A nanobody against a YfhH family protein

The target is a YfhH family protein from Salibacterium aidingense, or possibly one domain of it. Its site is largely helical, with a tryptophan and several leucines set among charged and polar side chains.

Target sequence: MKKKYSQMTEQELWEELADVNEKSKKAEQLGNPSEFAVYEQKRIMAEAYLLNPDDFMSGQRYSLKQEAGTFFVKYYNGVFAWGYREQSDKLEALPISLLGSITPSSI

Starting nanobody: QVQLVESGGGLVQAEGSLRLSCLVSGDIFDDDLMGWYRQAPGKQREFVARILGRSNTRYADSVRGRFTISKDNSKKTLYLQMGSLQPEDTAVYYCRLLSQDDYWGQGTQVTVSS

Backbone model:
Amino acid sequence: MKKKYSQMTEQELWEELADVNEKSKKAEQLGNPSEFAVYEQKRIMAEAYLLNPDDFMSGQRYSLKQEAGTFFVKYYNGVFAWGYREQSDKLEALPISLLGSITPSSI
Amino acid sequence: QVQLVESGGGLVQAEGSLRLSCLVSGDIFDDDLMGWYRQAPGKQREFVARILGRSNTRYADSVRGRFTISKDNSKKTLYLQMGSLQPEDTAVYYCRLLSQDDYWGQGTQVTVSS
Repeated sequence: MKKKYSQMTEQELWEELADVNEKSKKAEQLGNPSEFAVYEQKRIMAEAYLLNPDDFMSGQRYSLKQEAGTFFVKYYNGVFAWGYREQSDKLEALPISLLGSITPSSI
Repeated sequence: QVQLVESGGGLVQAEGSLRLSCLVSGDIFDDDLMGWYRQAPGKQREFVARILGRSNTRYADSVRGRFTISKDNSKKTLYLQMGSLQPEDTAVYYCRLLSQDDYWGQGTQVTVSS
């Protein structure tokens, strides 16, 4: 069984990401949506561990990379941002790799 | 097909500086993961530095504070500014771009004399 992503070095995460990207591409080309979804989740998680959580700010609203809308971050726990989607009072966790740009506060 | 071409290597005395460039034959996007690796004779290739987006950078401990990675998407070029060079930095330096595909350059030799 492979190492957990949290235990991987930068080099190991790069190699894992390269492998996952190749498998995701193959699953997409073969029309295997279930396999594609598995590898896409692995990509999201591997990218989260490649990022530096210290580059993200609590109390900020971020755009989302894979969907419309924004996410307001209350706090971070490891590679997860905990917060709220627009017009929601349900606390959720998202990998930091899904956060895009800080959205300017309008009010 | 994307190609990566490194340049800027050479012979430099200890405490000297070099700037490596990596020209990319295709477009560079902010979500492309780009970086530098190096391999000294008889050793495994090792991570040096990477950049994601405009400013999300990470460095190997051995080069932190001495090397600076940057990129210019309009010039399709990745850079490594190397300062305070030591003989232990002697290696072939490789550019890597990881997008949907995994691209490596051919390498450029950096030799630091004592």

Numbering runs sequentially along each chain, not by an antibody scheme. All structures here are predicted, and the outcomes drawn from them are computed rather than measured. Each candidate carries one substitution in the nanobody and is compared with the parent sequence, the best design so far.

1. R50F replaces a CDR2 arginine that lies against target E10 and W14, forms a salt bridge with E10 and hydrogen-bonds to the backbone of target L50. The candidate comes out behind in the prediction, with no reliable binding arrangement. Phenylalanine cannot donate a hydrogen bond, which may leave that backbone without a partner.

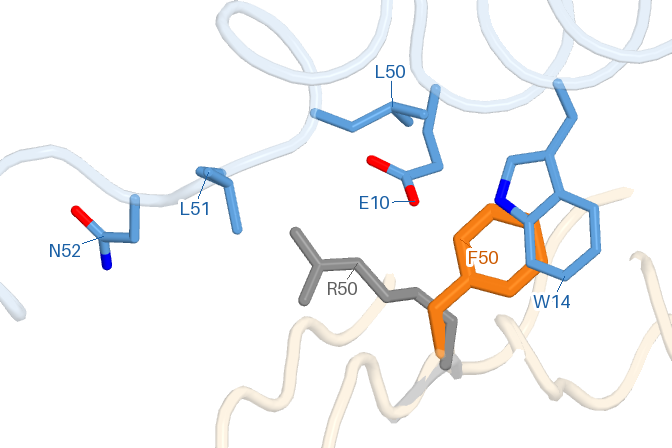
R50F overlaid on the parent's pose near target E10, W14 and L50, with the old side chain gray, the new one orange and target residues blue. Only one of the repeated predictions is pictured each time, with dashes for its possible hydrogen bonds; the description keeps to bonds found in a majority of the models.

2. G35W puts the largest side chain on a CDR1 glycine that only grazes target W14. In the prediction it comes out behind, and its placement is uncertain. There is probably too little room for an indole ring.

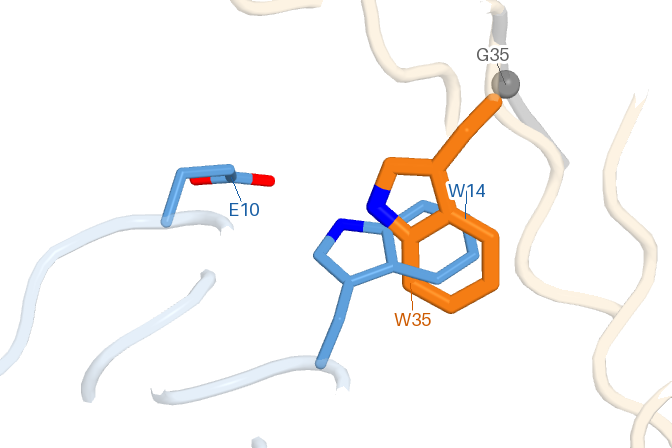
G35W overlaid on the parent's pose, with target E10 and W14.

3. G35R gives the same glycine, at the edge of target W14, a flexible, charged side chain. This candidate comes out behind, without a dependable predicted complex. Two chemically different large residues faring alike suggests that size is the obstacle.

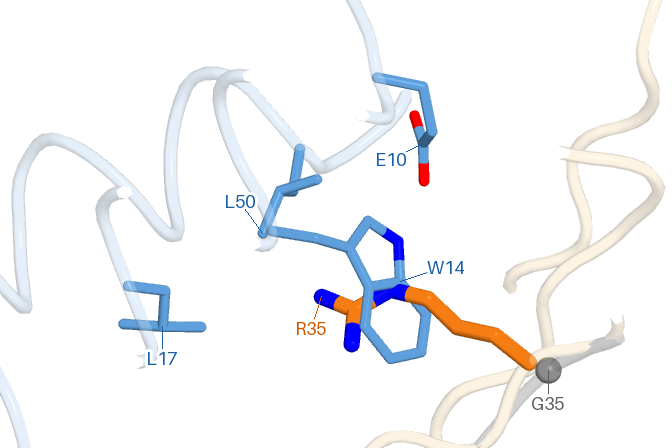
G35R overlaid on the parent's pose, with target E10, W14, L17 and L50.

4. L33Y exchanges a CDR1 leucine resting against target W14 for tyrosine. The prediction puts it behind and cannot place it with confidence. Aromatic rings can stack on tryptophan, but this spot may suit leucine's compact shape better.

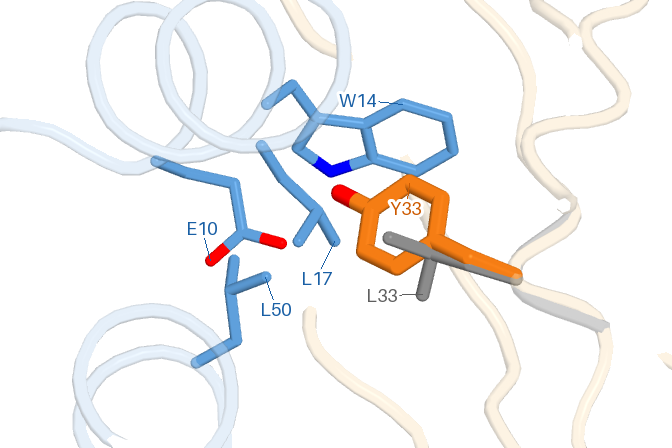
L33Y overlaid on the parent's pose, with target E10, W14, L17 and L50.

5. L98I alters a CDR3 leucine nestled against target W14, L17 and A18. It comes out behind, and the predicted docking is unreliable. Isoleucine is the same size but branches nearer the backbone, so this hydrophobic patch appears sensitive to shape.

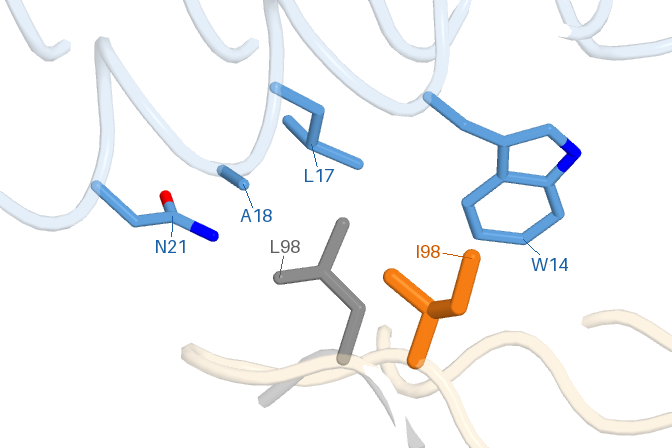
L98I beside target W14, L17, A18 and N21.

6. R58L removes a CDR2 arginine that forms a salt bridge with target E10. The candidate comes out behind in the prediction, with no trustworthy pose. Loss of the charge pair is a likely cause, since leucine offers a carboxylate nothing in return.

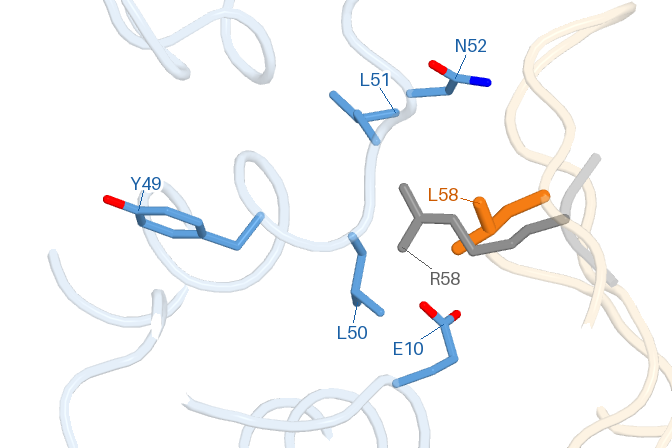
R58L beside target E10 and Y49 through N52.

7. F29S replaces a CDR1 phenylalanine that has no consistent contact with the target. It comes out ahead in the prediction and joins the parent sequence. Serine makes no consistent contact either, so the contacts do not explain the gain.

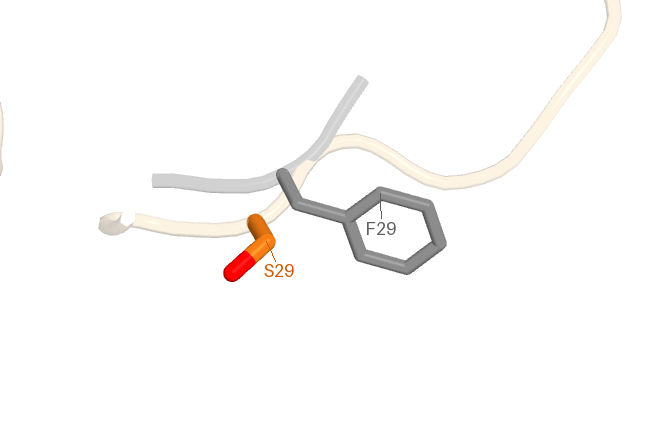
F29S, with no target residue near enough to be drawn.

8. L98F places an aromatic ring where the CDR3 leucine meets target W14, L17 and A18. The candidate comes out far behind, and no credible complex is predicted. As with isoleucine, being hydrophobic seems insufficient without the matching shape.

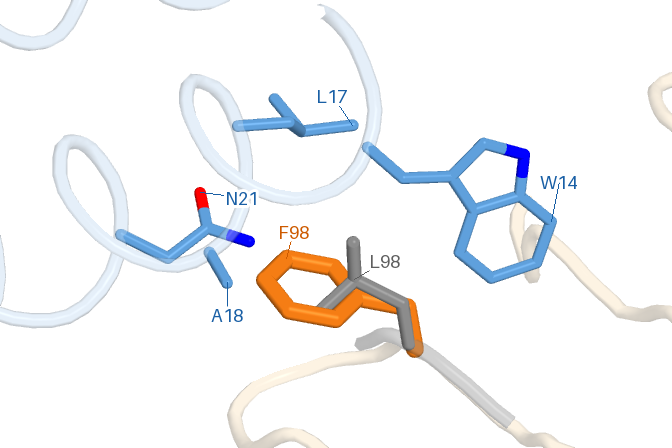
L98F overlaid on the parent's pose, with target W14, L17, A18 and N21.

9. Q100R changes a CDR3 glutamine that brushes target N21 and K25. Coming out ahead in the prediction, it is carried forward. The arginine lies along K25, makes a backbone hydrogen bond with it and forms a salt bridge with target E28. These additions plausibly outweigh the packing lost between nanobody N56 and target L51.

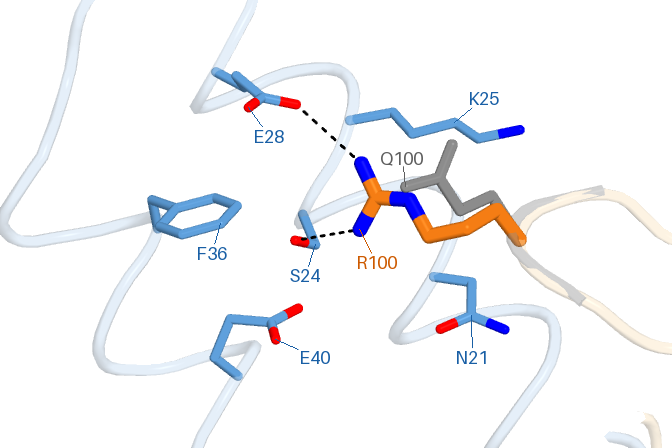
Q100R among target residues including N21, K25 and E28.

10. D101K reverses the charge of a CDR3 aspartate that pairs with target K25 but also sits near the like-charged target E22. The prediction places it far behind and finds no secure arrangement. Any relief near E22 is apparently worth less than the salt bridge, and the lysine may also repel K25.

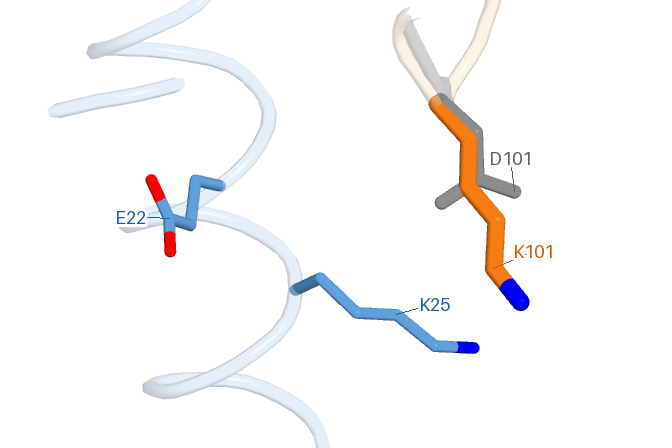
D101K beside target E22 and K25.

11. M34I substitutes a CDR1 methionine in marginal contact with target W14. It comes out ahead in the prediction and enters the parent sequence. Isoleucine's contact is just as faint, leaving the gain unexplained at the interface. This position usually faces the nanobody core, so an effect on internal packing is conceivable.

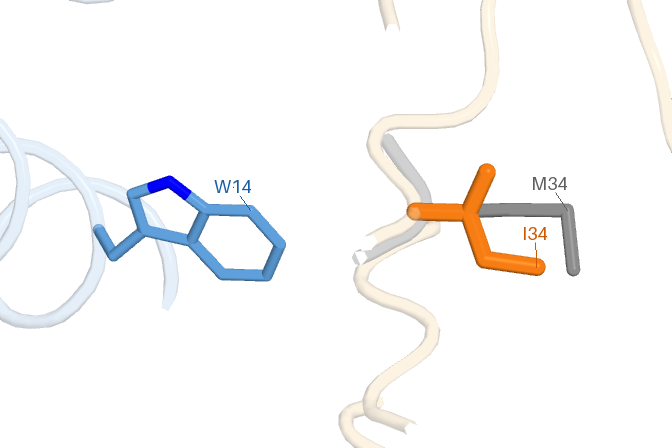
M34I near target W14.

12. L33M lengthens the CDR1 leucine, which in the current parent touches both W14 and L50 of the target. This candidate comes out behind in the prediction. Methionine reaches the same partners, so the contacts give no clear reason, though a flexible chain may fit less snugly than a branched one.

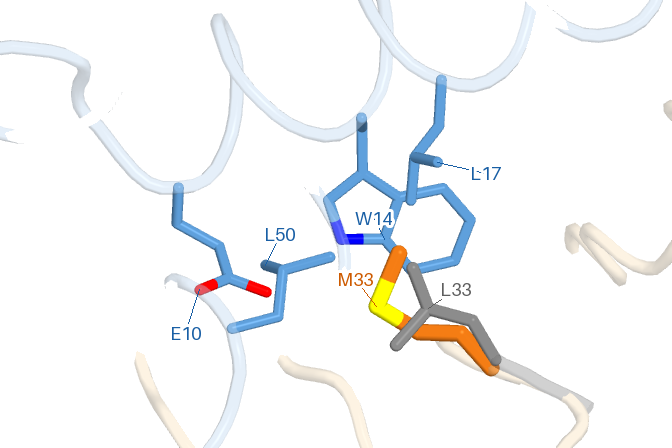
L33M beside target E10, W14, L17 and L50.

13. L98Y introduces a hydroxyl-bearing ring in place of the leucine against target W14, L17 and A18. It comes out far behind, with its predicted position in doubt. Both aromatic substitutions cost more than isoleucine did, suggesting that extra bulk worsens a mismatch in shape.

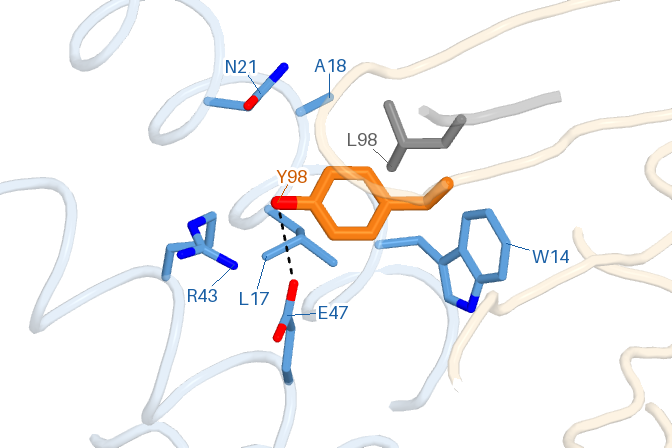
L98Y with target W14, L17, A18, N21, R43 and E47.

14. R50H shortens the CDR2 arginine that contacts target W14, pairs with E10 and hydrogen-bonds to the L50 backbone. The candidate comes out ahead in the prediction and becomes the parent sequence. Histidine gives up the salt bridge but keeps the backbone bond, adds a hydrogen bond to W14 and packs against W14 and L50. Nanobody L52 now reaches target E47, while nanobody N56 regains target L51 and bonds to the backbone of target N52. Nanobody D31 loses a salt bridge to target K65, and L33 loses touch with target L50. Set beside R50F, this suggests that hydrogen bonding matters more here than positive charge.

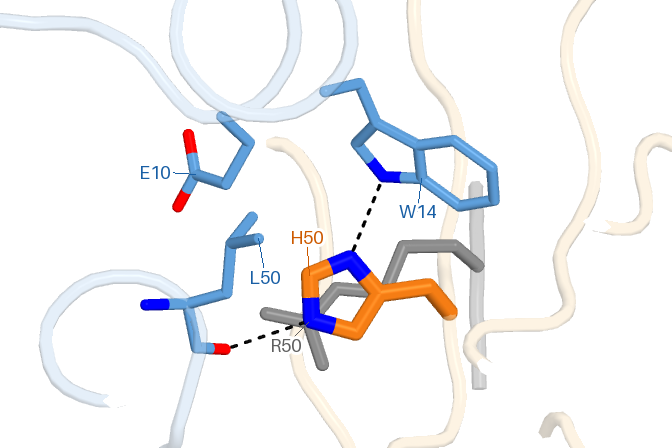
R50H beside target E10, W14 and L50.

15. R58F replaces an arginine that now lies against target E10, L50, L51 and N52, pairs with E10 and hydrogen-bonds to the backbones of Y49 and L51. In the prediction it comes out far behind. Phenylalanine retains only packing with E10 and N52. Together with R58L, this points to a need for arginine's charged, hydrogen-donating tip.

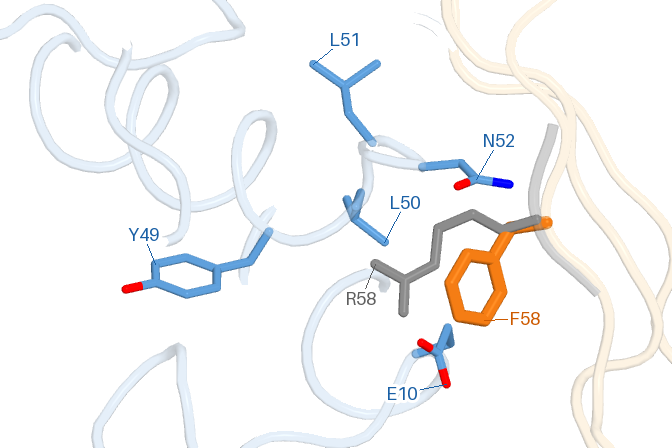
R58F beside target E10 and Y49 through N52.

16. L33G strips away the CDR1 side chain that rests on target W14. The candidate comes out far behind in the prediction. Glycine scarcely reaches the tryptophan and probably leaves a gap. Nanobody D102 gains contact with target A18, but nanobody L52 and R58 lose their packing with target E47 and L51, respectively.

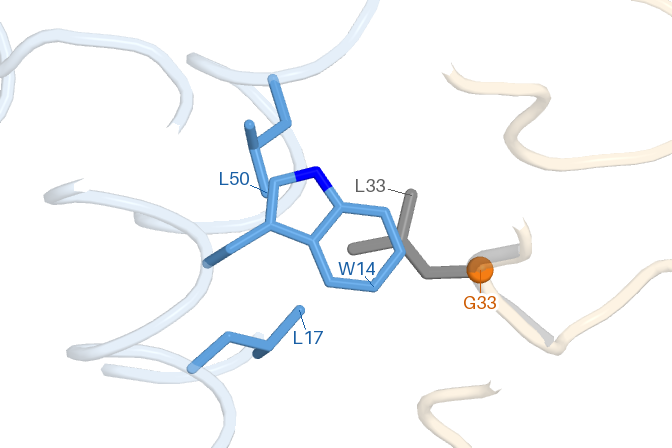
L33G beside target W14, L17 and L50.

The best design is candidate 14, which combines F29S, M34I, R50H and Q100R. It comes out far ahead of the starting nanobody in the prediction, and its interface is modelled with confidence.

Final nanobody: QVQLVESGGGLVQAEGSLRLSCLVSGDISDDDLIGWYRQAPGKQREFVAHILGRSNTRYADSVRGRFTISKDNSKKTLYLQMGSLQPEDTAVYYCRLLSRDDYWGQGTQVTVSS

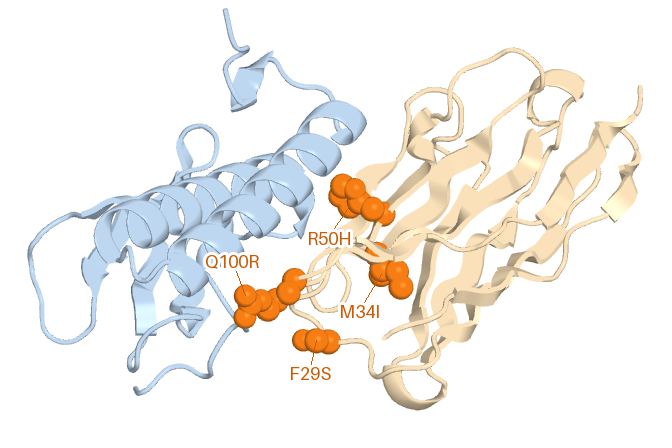
The final complex, with the target pale blue, the nanobody pale orange and the side chains that differ from the start as orange spheres.

The predictions favor a binder fitted closely around target W14. Leucine is preferred at nanobody positions 33 and 98, glycine over large residues at 35, and a compact, hydrogen-bonding histidine at 50. Nanobody Y37 and R96 also contact the tryptophan, R96 pairs with target E15, and framework R45 and F47 make backbone hydrogen bonds with target Q11, although none of these was varied.

Around this center, the predictions favor matched charges: nanobody R58 against target E10 and the nearby backbone, R100 against target E28, and D101 against target K25. Serine at 29 and isoleucine at 34 are also preferred, for reasons the contacts do not reveal. They disfavor added bulk at 33, 35 and 98, a gap at 33, altered branching at 98, nonpolar replacements at 50 and 58, and a positive charge at 101.